# Fitting a minibinder to a cyanobacterial transcriptional regulator

How do you cover a hydrophobic patch that has acids on one side and bases on the other? That is the problem posed by this largely helical site on a transcriptional regulator from Cyanobacteriota, and a 66-residue minibinder meets it with the face of a β-sheet.

Target sequence, possibly one domain of the protein: MKEMKMPTSDSYRESLIESLKDAEHAGGFIGAILEEKDPEPALLRNAIRKVIEARIRMNALSESAKEHHEKLDKMLTESGGSEIYCLVELLEALGFKLEITVADPEWSADSESTDFGESELSPEPANL

Starting binder: SKFEIIEILEIYKEDDYLEIEVEYKDDDGIEYGELFIKNGKVYLYNDFFVKILDKKDTKSVLEFLQ

Here is the predicted structure of the unmutated complex.
Amino acid sequence: MKEMKMPTSDSYRESLIESLKDAEHAGGFIGAILEEKDPEPALLRNAIRKVIEARIRMNALSESAKEHHEKLDKMLTESGGSEIYCLVELLEALGFKLEITVADPEWSADSESTDFGESELSPEPANL
Amino acid sequence: SKFEIIEILEIYKEDDYLEIEVEYKDDDGIEYGELFIKNGKVYLYNDFFVKILDKKDTKSVLEFLQ
Repeated sequence: MKEMKMPTSDSYRESLIESLKDAEHAGGFIGAILEEKDPEPALLRNAIRKVIEARIRMNALSESAKEHHEKLDKMLTESGGSEIYCLVELLEALGFKLEITVADPEWSADSESTDFGESELSPEPANL
Repeated sequence: SKFEIIEILEIYKEDDYLEIEVEYKDDDGIEYGELFIKNGKVYLYNDFFVKILDKKDTKSVLEFLQ
């Protein structure tokens, strides 16, 4: 009697991206990849792309996040992100555990409102 | 033994790695996940974990995919 968490009428990739809409899950997903003993930059790049896709689907990807992602994705593609892995390996050798946790988002979705559509039609006073 | 592919659901091929959606079996039963395969290494992951498969399970996956 197994609990079916992810019905597969759609692809599993679709279900995974849907679950990554949860910020805690997304942070854990990336963090687990950074903790992997045998780091692989293409795996990290792939994971980040899925998290970014989840944010896009939520209409919750800020312009700043988009710009940083594009820059990082290119760096991971071109150089493999060796500085990231060097840092992670050093921290683990020193006995630290790298974890990614949700920051305290004090406000939410502040940039998605487009209330500019109001009509500023002031009726003219009738002078006749 | 501990890890067994039940069904390959989808294959995504990139220039230097494979990403494969799978239904697989482990000690907890039948589960869904993704395999990421590059340079003879196989990672299994979902939304909360990733692990590199050990040598035995890696060999089994690579043989299954041939």

All structures and binding changes here are computed, not measured, and reflect how a structure prediction model rates each variant's interface. Each round is compared with the reference, the best design so far. Swaps always refer to binder residues, and their partners are marked as the target's.

## Round 1: D28E + K38E + K41E

Binder K38 and K41 form salt bridges with target E40 and D38, respectively, while D28 grazes target K2. The variant is predicted to bind far more weakly, and the model cannot place it reliably. The likely cause is that two attractive charge pairs become repulsive along the target's acidic loop.

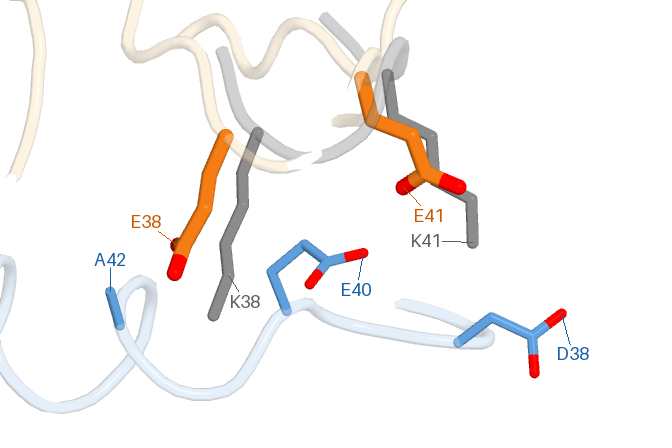
K38E + K41E beside target D38, E40 and A42, with old side chains gray, new ones orange and target residues blue. Dashes in these pictures mark polar contacts in a single prediction; some don't hold up in repeat predictions, and the text doesn't count them.

## Round 2: Y17Q + E21I + Y43K

Y17 contacts target A42 and N46, and E21 hydrogen-bonds to the target backbone at Y12 and R13. Y43 lies against target E36, E40 and L43. Predicted affinity falls. Q17 hardly reaches the target and I21 cannot make the hydrogen bonds. K43 gains salt bridges to target E36 and D38 but leaves L43, so the new charge pairs apparently fail to cover the combined losses.

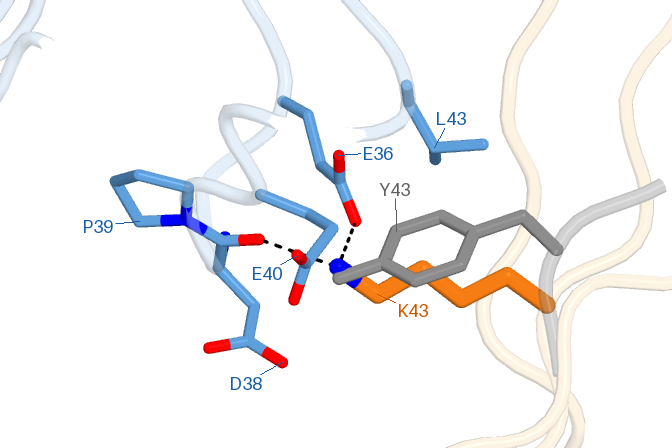
Y43K among target E36, D38, E40 and L43.

## Round 3: E21D + Y32F + I52K

E21 bonds to the target backbone, Y32 rests on target Y12, and I52 sits against target E36 and D38. This combination is predicted to bind much more tightly and becomes the reference.

D21 keeps both backbone hydrogen bonds with a shorter, less flexible side chain. F32 touches target K5 as well as Y12. K52 retains a backbone bond to target E36 and adds a salt bridge to target D38, putting a positive charge beside the acidic loop. Any of the three may contribute.

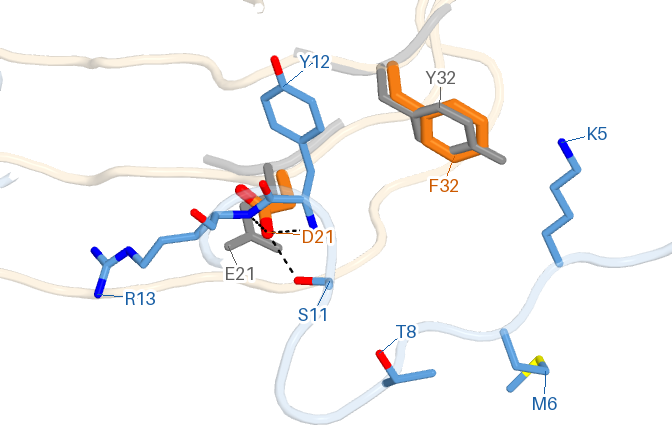
E21D + Y32F near target K5, S11, Y12 and R13.

## Round 4: E23Y + F36A + D47S

F36 covers target E40, A42, L43 and N46, D47 hydrogen-bonds to target Y12, S19 and H25, and E23 has no lasting contact. The swaps are expected to hurt badly. Y23 finds no partner, and A36 and S47 only skim the surface. Shrinking two contact residues probably costs both hydrophobic burial and polar anchoring.

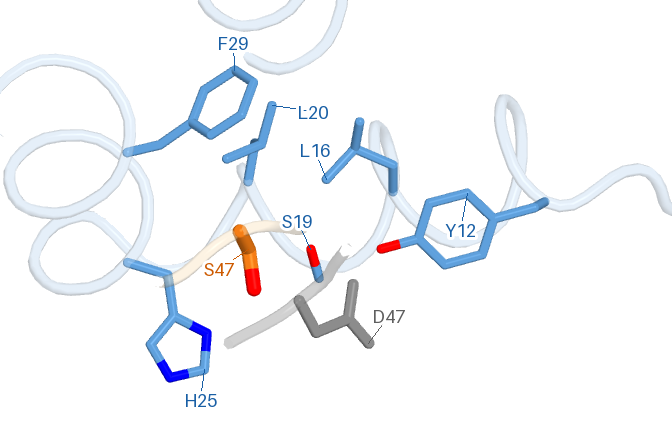
D47S near target Y12, L16, S19 and H25.

## Round 5: E19K + G33I + K38R

E19 bridges target R13 and K50 and hydrogen-bonds to target N46. G33 just brushes target Y12, and K38 pairs with target E40. Predicted affinity falls steeply, with no dependable bound arrangement. A lysine between two target bases is the obvious suspect, though added bulk at position 33 could also interfere.

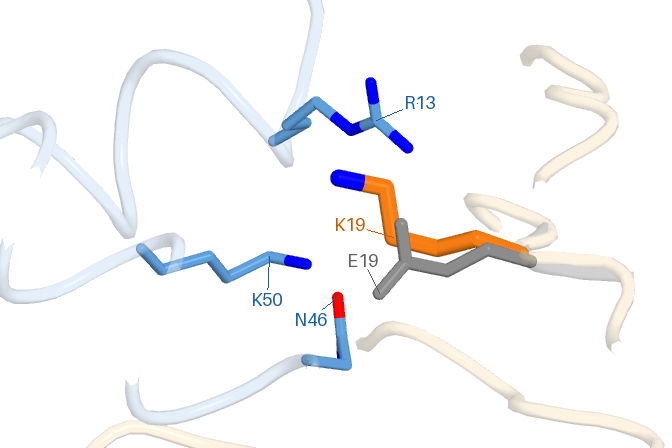
E19K laid onto the earlier design's pose, beside target R13, N46 and K50.

## Round 6: E23K + F32Y + F36V

E23 has no regular partner, F32 touches target K5 and Y12, and F36 spans target E40, A42, L43 and N46. Together the swaps are predicted to impair binding. K23 stays unengaged, Y32 moves to target M6, and V36 reaches only target L43 and N46. Valine may be too small to replace the ring.

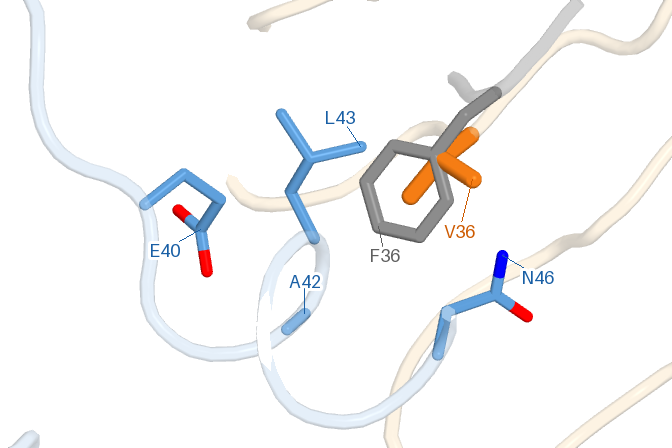
F36V against target E40, A42, L43 and N46.

## Round 7: F36E + Y43M

Both rings lie against target E40 and L43, and Y43 also bonds to the backbone of target D38. Much weaker binding is predicted, and no convincing complex emerges. Glutamate would put a negative charge beside a target leucine and an acid, while methionine lacks tyrosine's hydroxyl, so both plausibly fit poorly.

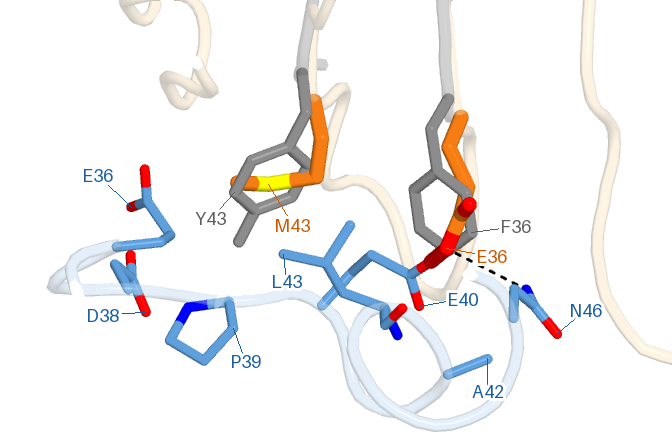
F36E + Y43M with target D38, E40, A42 and L43.

## Round 8: E7Q + L9E

E7 makes no persistent contact, and L9 only brushes target K5. Predicted affinity is essentially unchanged, so the reference stays. Neither new residue engages the target, and F32 loses its contact with target K5, which suggests that this edge contributes little.

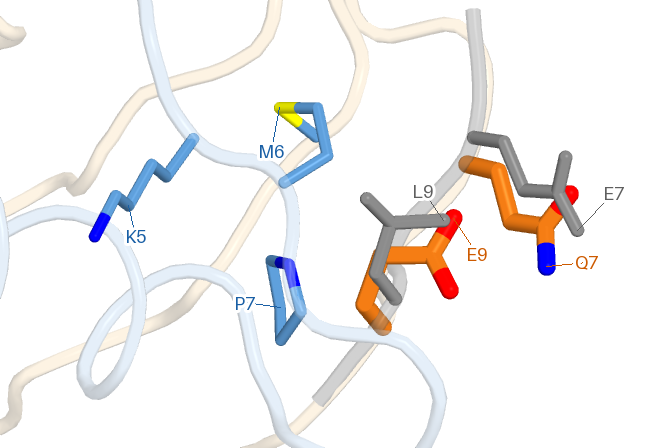
E7Q + L9E near target K5, M6 and P7.

## Round 9: Y12W + G33R

The binder's Y12 hydrogen-bonds to target S11 and leans on target R13, while G33 grazes the target's own Y12. The pair is expected to hurt. W12 touches both former partners but loses the hydrogen bond, and R33 adds no substantial contact. The missing hydroxyl or the extra positive charge could be responsible.

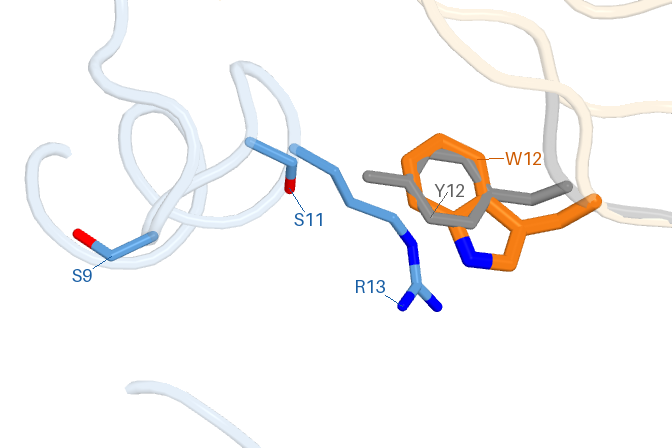
Binder Y12W beside target S9, S11 and R13.

## Round 10: E14R + E34D

E14 lies at the fringe of target R13. E34 forms salt bridges with target R13 and K50 and touches target Y12. The variant is predicted to bind more weakly. R14 now sits near both target bases, and D34 hydrogen-bonds to target Y12 but loses both bridges. D21 also gives up its bonds to the target backbone. Repulsion and shorter reach are both plausible causes.

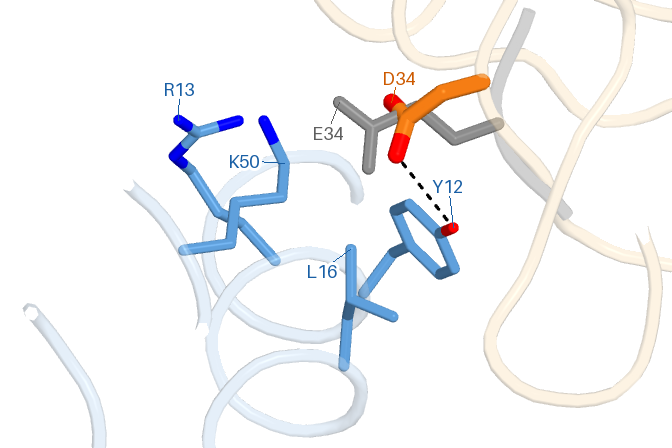
E34D among target Y12, R13, L16 and K50.

## Round 11: I5L + Y17F

I5 has no stable target contact, while Y17 touches target A42 and hydrogen-bonds to target N46. Predicted affinity rises, and both swaps enter the reference. L5 remains unengaged, F17 rests on target N46 without the hydrogen bond, and E34 gains packing against target R13. The hydroxyl appears dispensable, but these contacts do not clearly explain the gain.

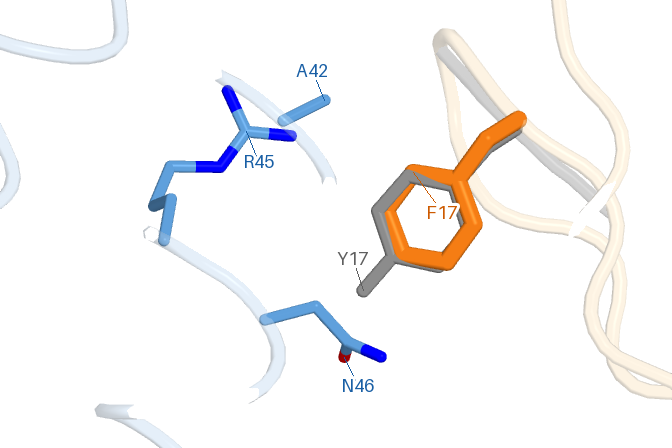
Y17F next to target A42, R45 and N46.

## Round 12: E34D + D47S

E34 pairs with target R13 and K50, and D47 hydrogen-bonds to target S19. These swaps are predicted to impair binding severely. S47 keeps that hydrogen bond, but D34 touches only target Y12. As in round 10, aspartate seems too short to reach the bases, although removing the charge at 47 may add to the cost.

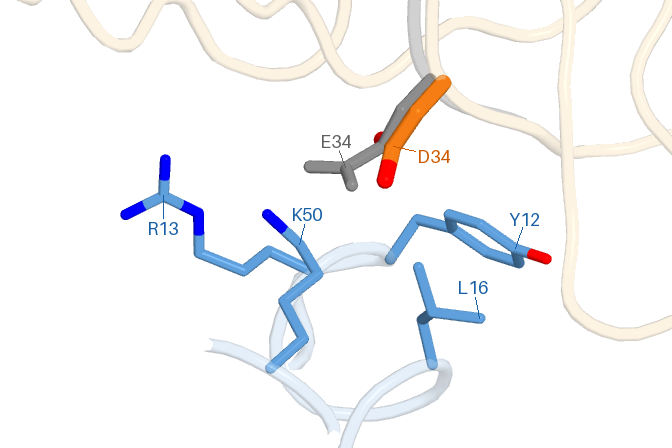
E34D facing target Y12, R13, L16 and K50.

## Round 13: F32Q + V50Y

F32 sits on target Y12, and V50 meets the hydrophobic target residues F29, A32 and I33. The variant is predicted to bind more tightly and takes over as the reference.

Q32 still touches target Y12, so that contact needs no ring. Y50 leaves target F29 but keeps A32 and I33, extends to target L43 and hydrogen-bonds to target E36. Tyrosine plausibly suits this border between nonpolar and acidic surface, though its effect is not separated from that of F32Q.

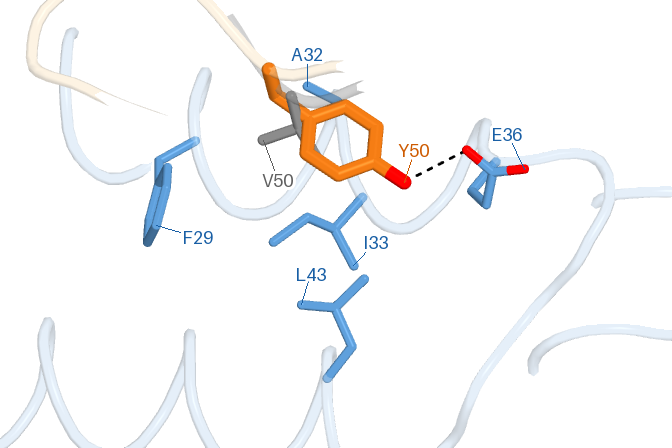
V50Y among target F29, A32, I33, E36 and L43.

## Round 14: Q32R + K41R + D47E

Q32 touches target Y12, K41 pairs with target D38, and D47 bonds to target Y12 and S19. Predicted binding holds about level, and the swaps are not kept. R32 retains its contact, R41 adds a bridge to target E40, and E47 makes backbone bonds to target Y12 and H25 while losing the side-chain bonds. Preserving the charges at 41 and 47 may explain the tolerance, or gains and losses may cancel.

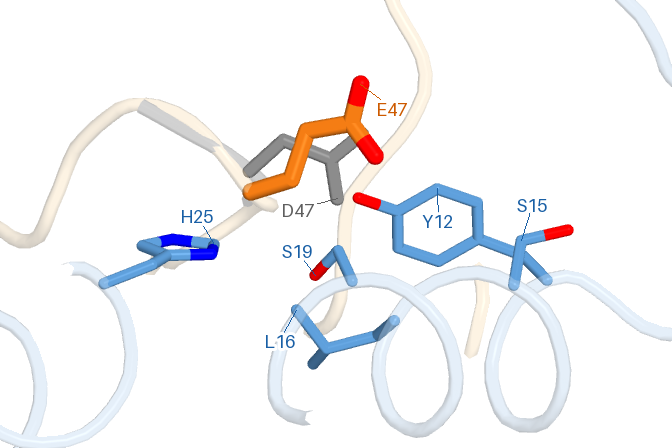
D47E near target Y12, S19 and H25.

## Round 15: E14K + E19D

In this reference both glutamates pair with target R13, and E19 also reaches target K50 and N46. Predicted affinity drops sharply. K14 lies near target R49, a like charge, while D19 keeps target K50 and N46 but loses R13. Taking two acidic partners from that arginine probably accounts for much of the loss.

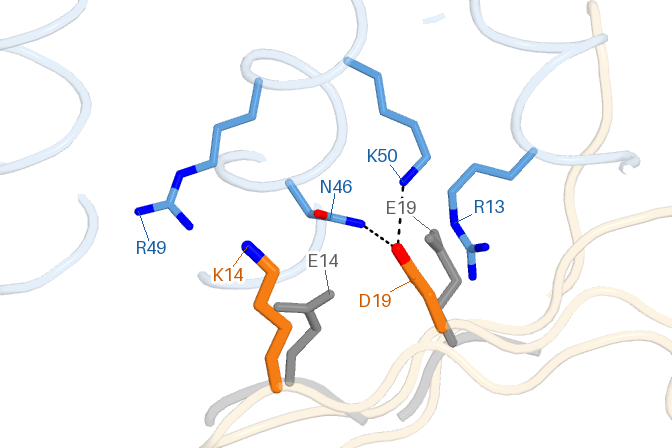
E14K + E19D with target R13, N46, R49 and K50.

## Round 16: D16G + F17Q + Y45R

D16 pairs with target R45, F17 touches target N46, and Y45 covers target L16, F29 and L43 while bonding to N46. The set is expected to hurt greatly, and the model finds no trustworthy placement. Forcing arginine into the hydrophobic center is a likely reason, alongside the removal of the acid at 16.

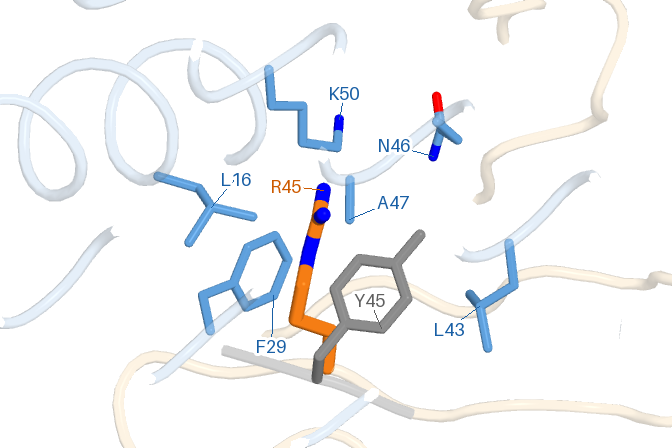
Y45R laid onto the earlier design's pose, near target L16, F29, L43 and N46.

## Round 17: E19Q + D21E

E19 bridges target R13 and K50, and D21 holds the target backbone at Y12 and R13. The variant is predicted to bind far more weakly. Q19 still bonds to target N46 but forms no salt bridges, and E21 exchanges the bond to target Y12 for one to target S11. Glutamine nearly matches glutamate in shape, which points to charge at 19, though lengthening residue 21 may also matter.

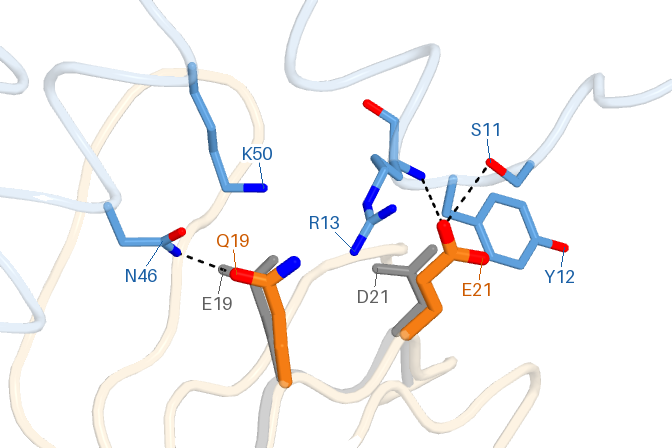
E19Q + D21E beside target S11, Y12, R13, N46 and K50.

## Round 18: E19M + D47N

E19 links target R13, N46 and K50, while D47 bonds to target Y12 and S19. A large fall in predicted affinity follows. The binder shifts, with M19 merely resting on target N46 and N47 bonding only to target Y12. Neutralizing both acids probably loosens the polar network that positions the sheet.

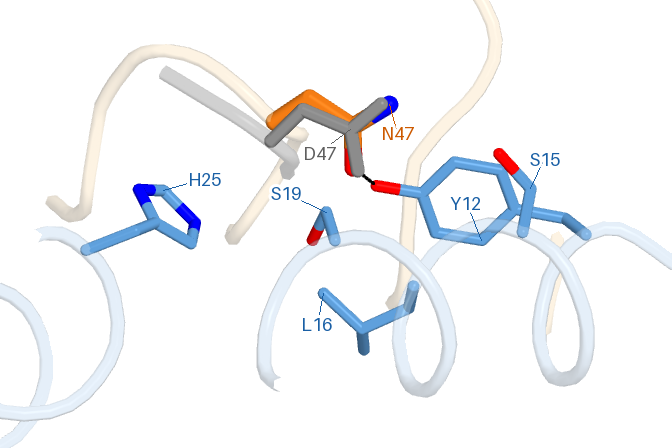
D47N near target Y12, S19 and H25.

## What the predictions favor

The best design comes from round 13. It carries I5L + Y17F + E21D + Y32Q + V50Y + I52K and is predicted to bind far more tightly than the start, with a confidently modelled interface.

Final binder: SKFELIEILEIYKEDDFLEIDVEYKDDDGIEQGELFIKNGKVYLYNDFFYKKLDKKDTKSVLEFLQ

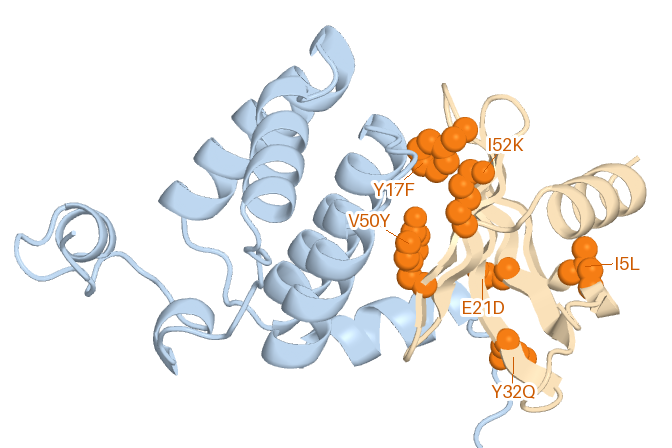
The final complex, with the target pale blue, the binder pale orange and side chains that differ from the start as orange spheres.

Because swaps always come in groups, the preferences at single positions are inferences. In the center, the predictions favor aromatic side chains: binder F36, Y43, Y45 and Y50 surround target L43, and the tyrosines add hydrogen bonds.

Opposite target R13 and K50, they favor glutamate at 19 and 34 for its charge and reach, supported by E14. Opposite target D38 and E40, they favor positive residues at 38, 41 and 52. Binder Y12, D21 and D47 supply hydrogen bonds to the target stretch from S11 to S19, while position 32 accepts varied chemistry.

The changes to avoid, by these predictions, are placing like charges against either flank, shortening or neutralizing E19, shortening E34, and replacing the central rings with small or charged side chains.